# Side-chain variation in a minibinder against a BD-FAE-like protein

A helical glutamine stood out in the binding site of the target, a BD-FAE-like domain-containing protein from Chitinophagaceae. Its amide can both donate and accept hydrogen bonds, and several parts of an 89-residue minibinder converged on it. All structures and binding changes described here were computed rather than measured, and reflect how a predictive model rated each variant's interface.

Target sequence: MNFTAFTFLIVLSYFSTITSCNKGNKAGETKDSAVAKLDMKNVSYGTDTAQKLDFYLPAARDTTNTKAILFIHGGSWVGGDKSEFNDAIAAIHAKLPDYAIFNMNYRLVNKSARGLTDQMSDIKSALNFIDSHADEYKINANKICLIGASAGAHLALLHAYKNNNEGKIKAVVDLFGPTDLKDLYSNHPVPQQVRYVLTSLLGKSLASGASIYQQASPVNFVSAQTVPTCIFHGTNDIIVPIAQSNALKAKLLANNVKVQMTSYASEGHGWYGKNLADTYSKTVEFIKENVH

Starting binder: MKNLTEEEFFKLFQKVLKAYEEENVEIDSEVRKKLKKVLDSLPEEERKKLIKKILEKIAEDNPKLKEYFKKFKGNDGEPLIYFLLSYPD

Predicted starting complex, target first:
């Protein structure tokens, strides 16, 4: 279990203890009159042990109306685990009970060869898994919202902005994600650590790999066709400076893309309490309005 | 080894902080890995207590990080501590 920055998503509300309720005279499932809820953990979407996802499929679902959410965890691309979203999933799913929810792990950066290309391939593979199982799972895999935190928000934004050719991603929720890796490299208040992480992620320093940094920065792929984006950021975040989100918002506005940004005064790289409740409420409203 | 004494933990963590202050010192990934394993192995309440002690030590002992830490007041420093310990395998 990961106890890093992402435990800030601890929900003050509810454990979703799903108790199967037999209504009257029928035991178990029926074929079509009661599509049963289906929750699965650690389902493989690839051959690597990190290529696992959890999913939560609602009862009474179908291939037309059941939209999907995919969660992508943070951890500076070198760590983290999908379990960091367990509380957020419980809170959001309580308010979006008709959505299918997917929560993925991905291969982490390592010293040998794994970097951003492998992580972007993993997001594509997880989405391909969802698409190839859409009929079996009785969900609409053409109406997906990505939710990511920190490094996971970076991956979600980059996929949705650069690799959404089939238009299946309808919206992105960005929890304090880096958006311009060239700027992050050059201007970060803790330069040695951020440059170490970015060089590990991208395989090159900025001086030797400026094109790679450009291609890895979601802010450079905003166009008039970019999907609606909902941004949350703490004003005192020194891990991902809020300027990263301000720059993305400005670019989205300049391209007439729907953007909603909430800044939490005095918060850092994550928050609790009433600000977290506000984050969940605004996320739910944004998803209802924009995932069609 | 997951079971460092608190004193041993702080000694190793000071090596990480000193490397950040000295800009040209390479940070030993095995030290960061060991420290992260210790934090990950602690129950939540014990981890929060240790993190508070680390942040108090940062405020006393590391002027460059003390300046950055002043900007990070108003919530816990767990994200910052884990960011400082982030490493590729």

In the starting complex this glutamine, Q193, was hydrogen-bonded to binder Y20 and R32 and to the binder backbone at F83 and S86. Binder Y68, F72 and L80 gathered around target I238, while binder P88 lay against target V78, V109, N110, K111 and Y196. Each variant was compared with its parent, the best design up to that point, and every swap refers to the binder.

## The surface around target Q193 and Y196

The predicted affinity of the R32Y/E44W variant came out far behind that of the parent. Binder R32, on helix 2, had bonded to target Q193 and leaned on Y196, whereas binder E44, on helix 3, had no stable contact. Losing arginine's long, flexible hydrogen-bond donor was a plausible cause, but the variant could not be placed reliably and the two swaps were not separated.

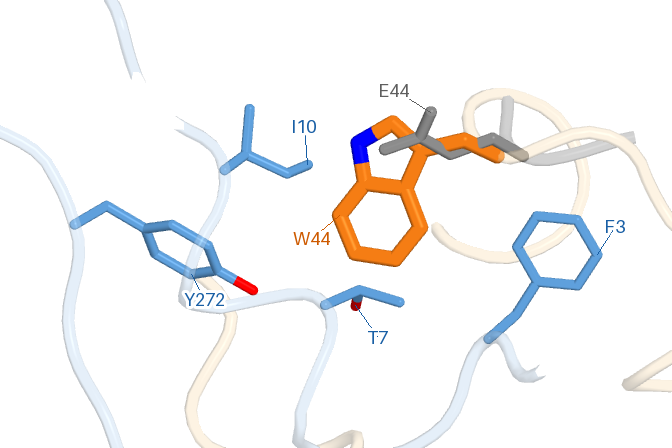
E44W laid onto the parent's pose near target F3, T7, I10 and Y272, with the old side chain gray, the new one orange and target residues blue. The close-ups each come from a single predicted structure, whose polar contacts are dashed; the text counts only contacts that most of the models share.

Modelled binding after N24Q/F83S was greatly reduced. Binder N24 occupied a loop with no lasting target contact, but F83, on helix 5, had nestled against target H188, Q193, V194 and I239. Serine is too small and polar to replace that ring, which probably mattered more, although no dependable complex emerged to confirm it.

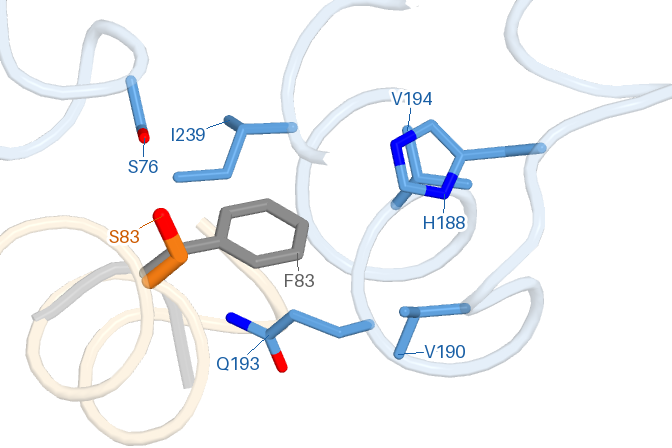
F83S laid onto the parent's pose among target H188, Q193, V194 and I239.

Following R47M/Y87E, the binder was expected to bind far less tightly. Its R47, on helix 3, had no steady partner, and its loop residue Y87 only grazed target V78 and Y196. These contacts did not explain so large a loss, and the variant's position was uncertain. Both swaps made the binder more negative, which may have contributed.

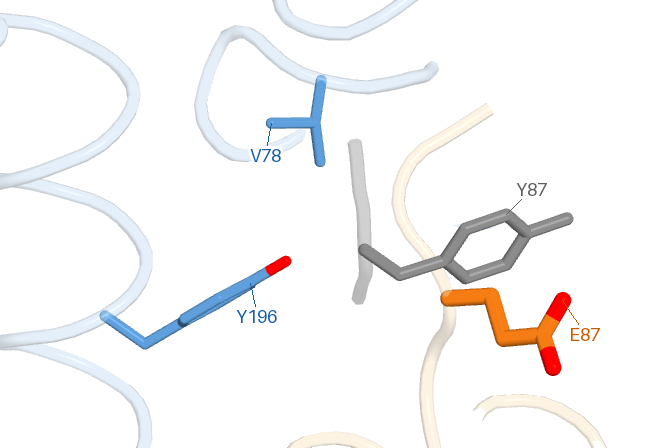
Y87E beside target V78 and Y196.

The Y20M variant showed improved predicted binding and became the parent. On binder helix 1, tyrosine had touched target Q192 and Q193 and hydrogen-bonded to the latter. Methionine kept only the packing against Q193, so that bond appeared dispensable, and a slimmer, flexible side chain may have fitted more easily. The gain came even though binder D76 now lay near the like-charged target E267.

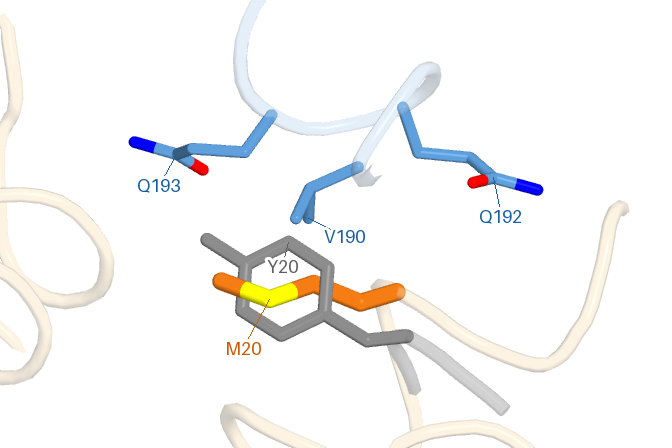
Y20M beside target V190, Q192 and Q193.

## The patch formed by target V194 and I239

Set against this new parent, E21R/F83Y fell far behind in computed affinity. Binder E21, on helix 1, had made no consistent contact. At binder position 83, tyrosine kept the ring but added a hydroxyl, which may have been crowded or poorly solvated beside target V194 and I239. With no trustworthy structure, an effect of the charge reversal at position 21 could not be excluded.

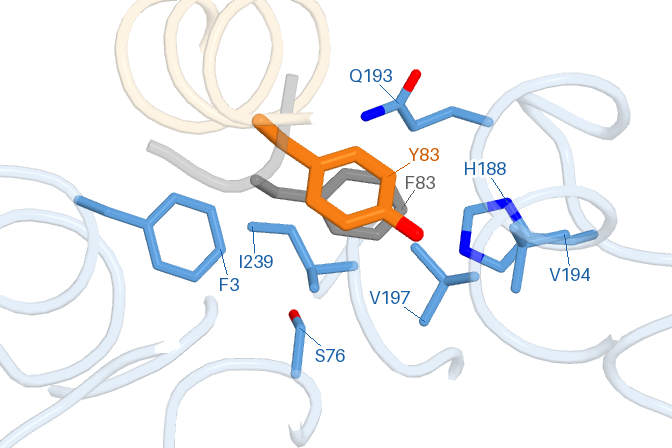
F83Y among target H188, Q193, V194, V197 and I239.

Predicted binding after F83N alone dropped sharply, and no convincing arrangement of the complex remained. This swap isolated the binder's phenylalanine. A short, polar amide presumably could not cover the nonpolar side chains of target V194 and I239 as the ring had done.

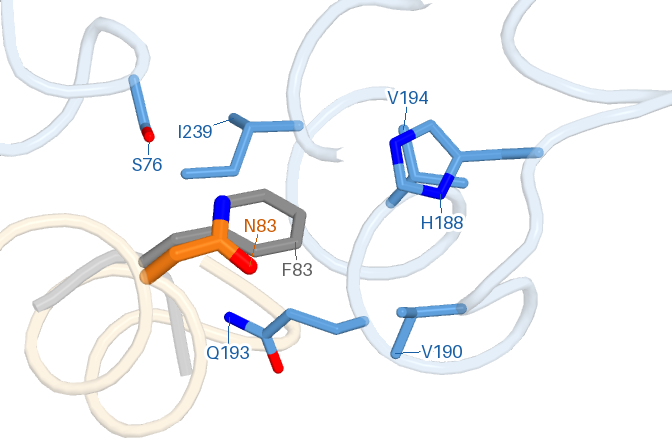
F83N laid onto the parent's pose among target H188, Q193, V194 and I239.

## The target loop around E267

Following M20Q/D76Q, the binder was predicted to bind more tightly, and both swaps were carried forward. Where methionine had only rested on target Q193, binder Q20 hydrogen-bonded to its side chain and backbone and also touched target Q192. On binder helix 5, D76 had bonded to the backbone of target G268 while lying close to E267. Neutral Q76 instead bonded to the backbone of target S266 and lay against E267 and G268. The added bonds, relief of charge repulsion or both could have produced the gain.

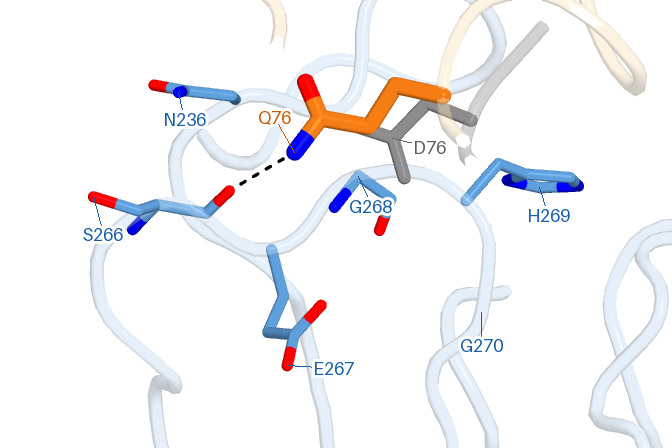
D76Q beside target N236 and the loop from S266 to G270.

The Q76Y/L84Q variant showed much weaker modelled binding. Binder Y76 lost hold of the target loop, while Q84, also on helix 5, touched target Q193 as leucine had. The binder shifted, gaining contacts with target Q192, V190 and the I238 backbone, but its K71 lost a backbone bond to target N236 and its F72 left target I238. The bulky ring may have fitted the loop poorly, though the loss of leucine could also have contributed.

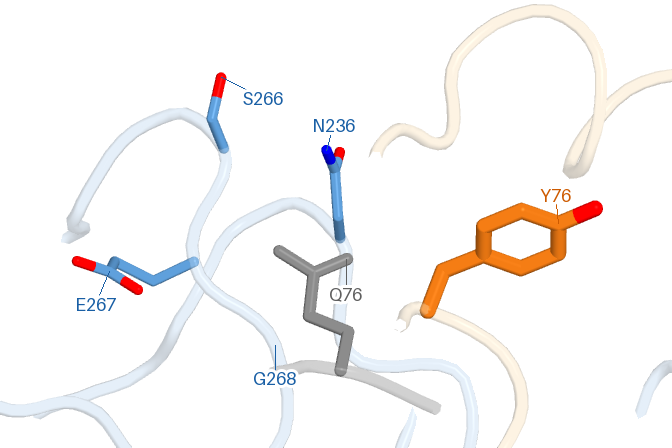
Q76Y near target N236, S266, E267 and G268.

The computed affinity of V25H/Q76N lagged far behind the parent's, with no well-defined complex. The binder's loop residue V25 had lacked a regular target contact. Asparagine is one methylene shorter than glutamine and perhaps could not reach the backbone of target S266, but histidine might equally have disturbed the binder's own loop.

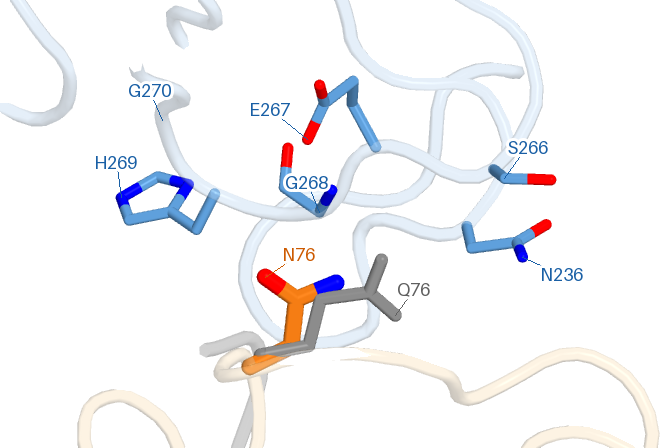
Q76N beside target N236 and the loop from S266 to G270.

## Polar contacts across the site

Binding after R32K/S86D was predicted to be greatly reduced. Binder K32 retained the bond to target Q193 but lost arginine's contact with Y196, an aromatic ring that a flat guanidinium group generally suits well. The binder's loop residue D86 kept its backbone bond to target Q193, added a bond to S76 and touched V78. Losses elsewhere apparently outweighed these gains: binder Q20 and S29 gave up bonds to target Q193 and K111, respectively, and binder P88 parted from target V109.

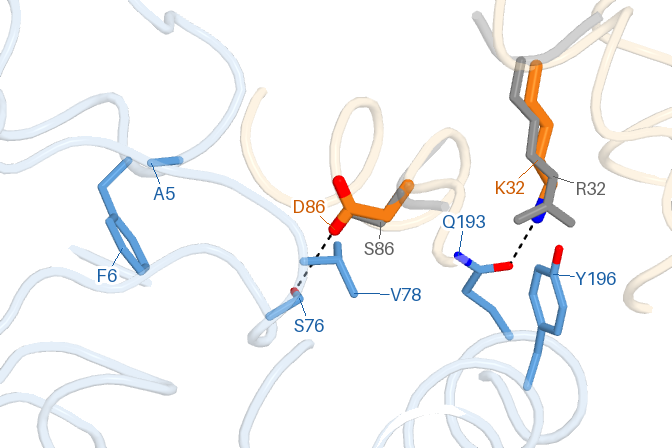
S86D and R32K with target S76, V78, Q193 and Y196.

Following K73H/E78G, the binder was expected to bind less tightly. Its loop residue H73 lay against target S266 just as lysine had, while G78 lost glutamate's faint contact with target F3. Binder Q76 exchanged its bond to the target S266 backbone and its packing against E267 for a hydrogen bond to E267. That rearrangement, or glycine loosening helix 5, may have caused the decline.

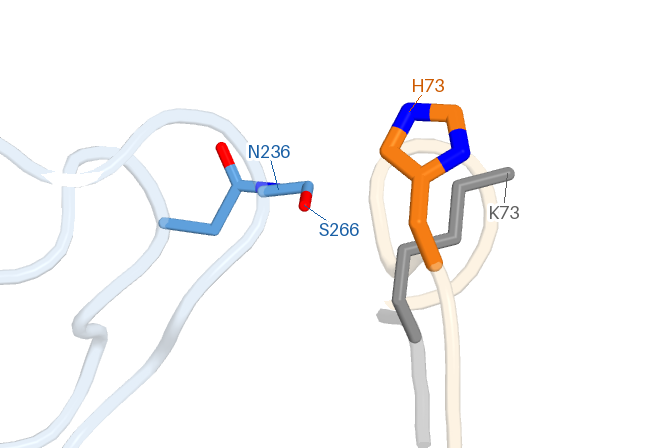
K73H beside target N236 and S266.

The Q20K/Y82M variant showed a large fall in computed binding. Binder K20 still touched and bonded to target Q193, but lacked glutamine's bond to the target backbone and its contact with Q192. Binder position 82, on helix 5, had no persistent contact before or after. Binder R32 also lost its bond to target Q193, possibly because a second positive charge now approached the same residue, and binder Q76 switched its bond from the backbone of target S266 to that of G268.

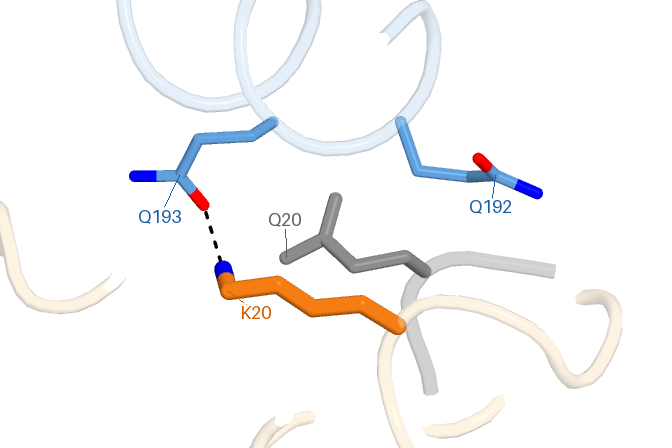
Q20K beside target Q192 and Q193.

In predicted affinity, Q20M/P79K came out ahead, and it became the parent. Binder M20 gave up glutamine's bonds to target Q193 and settled against the nonpolar V190. On binder helix 5, P79 had only brushed target I239 and H269, whereas K79 lay along H269 and hydrogen-bonded to its backbone. Lysine offers reach and a donor that proline lacks, but neither swap could be credited alone. The gain survived the loss of binder K71's backbone bond to target N236 and of binder Q76's packing against target E267.

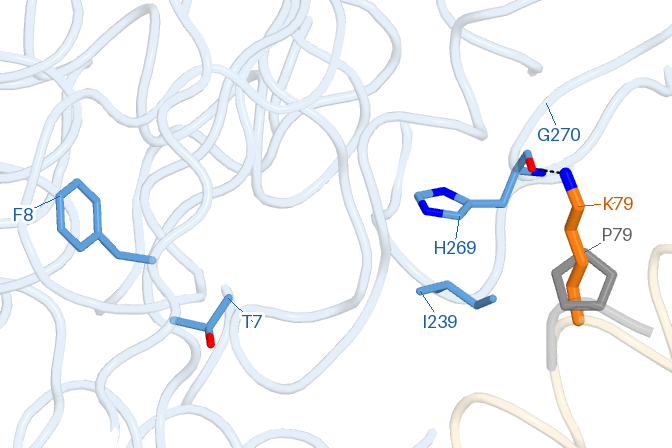
P79K near target I239, H269 and G270.

Modelled binding after N75V/F83D was far weaker, and the binder's placement was unresolved. Its loop residue N75 had scarcely reached target Y272, while its F83 had covered target Q193, V194 and I239. Placing a carboxylate on that largely nonpolar patch was the likelier cause, consistent with the other replacements of the ring.

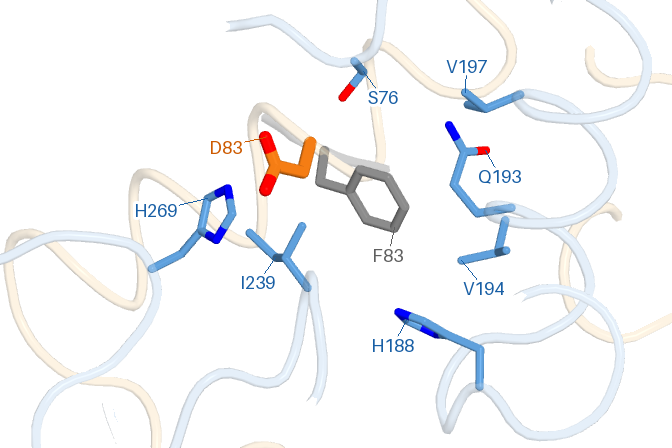
F83D laid onto the parent's pose among target Q193, V194, V197 and I239.

## The interface as a whole

The best design was the Q20M/P79K variant, which differed from the start by Y20M/D76Q/P79K. Its predicted binding was far better than that of the starting binder, and its interface was modelled with confidence.

Final binder: MKNLTEEEFFKLFQKVLKAMEEENVEIDSEVRKKLKKVLDSLPEEERKKLIKKILEKIAEDNPKLKEYFKKFKGNQGEKLIYFLLSYPD

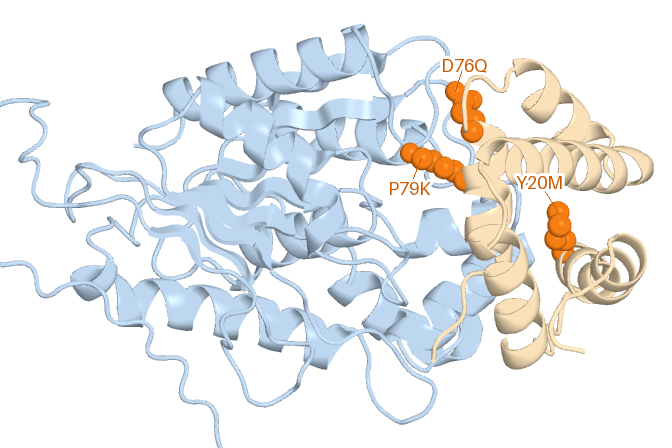
The final complex, with the target pale blue, the binder pale orange and the side chains that differ from the start shown as orange spheres.

The predictions favored a binder with phenylalanine at position 83, set against target Q193, V194 and I239. Around it, the best design kept R32 spanning target Q193 and Y196, backbone bonds from F83 and S86 to target Q193, the large side chains of Y68, F72 and L80 on target I238, and P88 against target V78, V109 and Y196. Binder position 20 was served by a flexible, uncharged methionine or glutamine. Facing the target loop from S266 to H269, the favored designs carried glutamine at 76 and finally lysine at 79, both long enough to bond to its backbone.

The predictions disfavored small polar, acidic or hydroxyl-bearing replacements for binder F83. On the weaker evidence of paired swaps, they also argued against tyrosine or lysine at 32, lysine at 20, aspartate, asparagine or tyrosine at 76, glycine at 78, and acidic side chains at 86 or 87.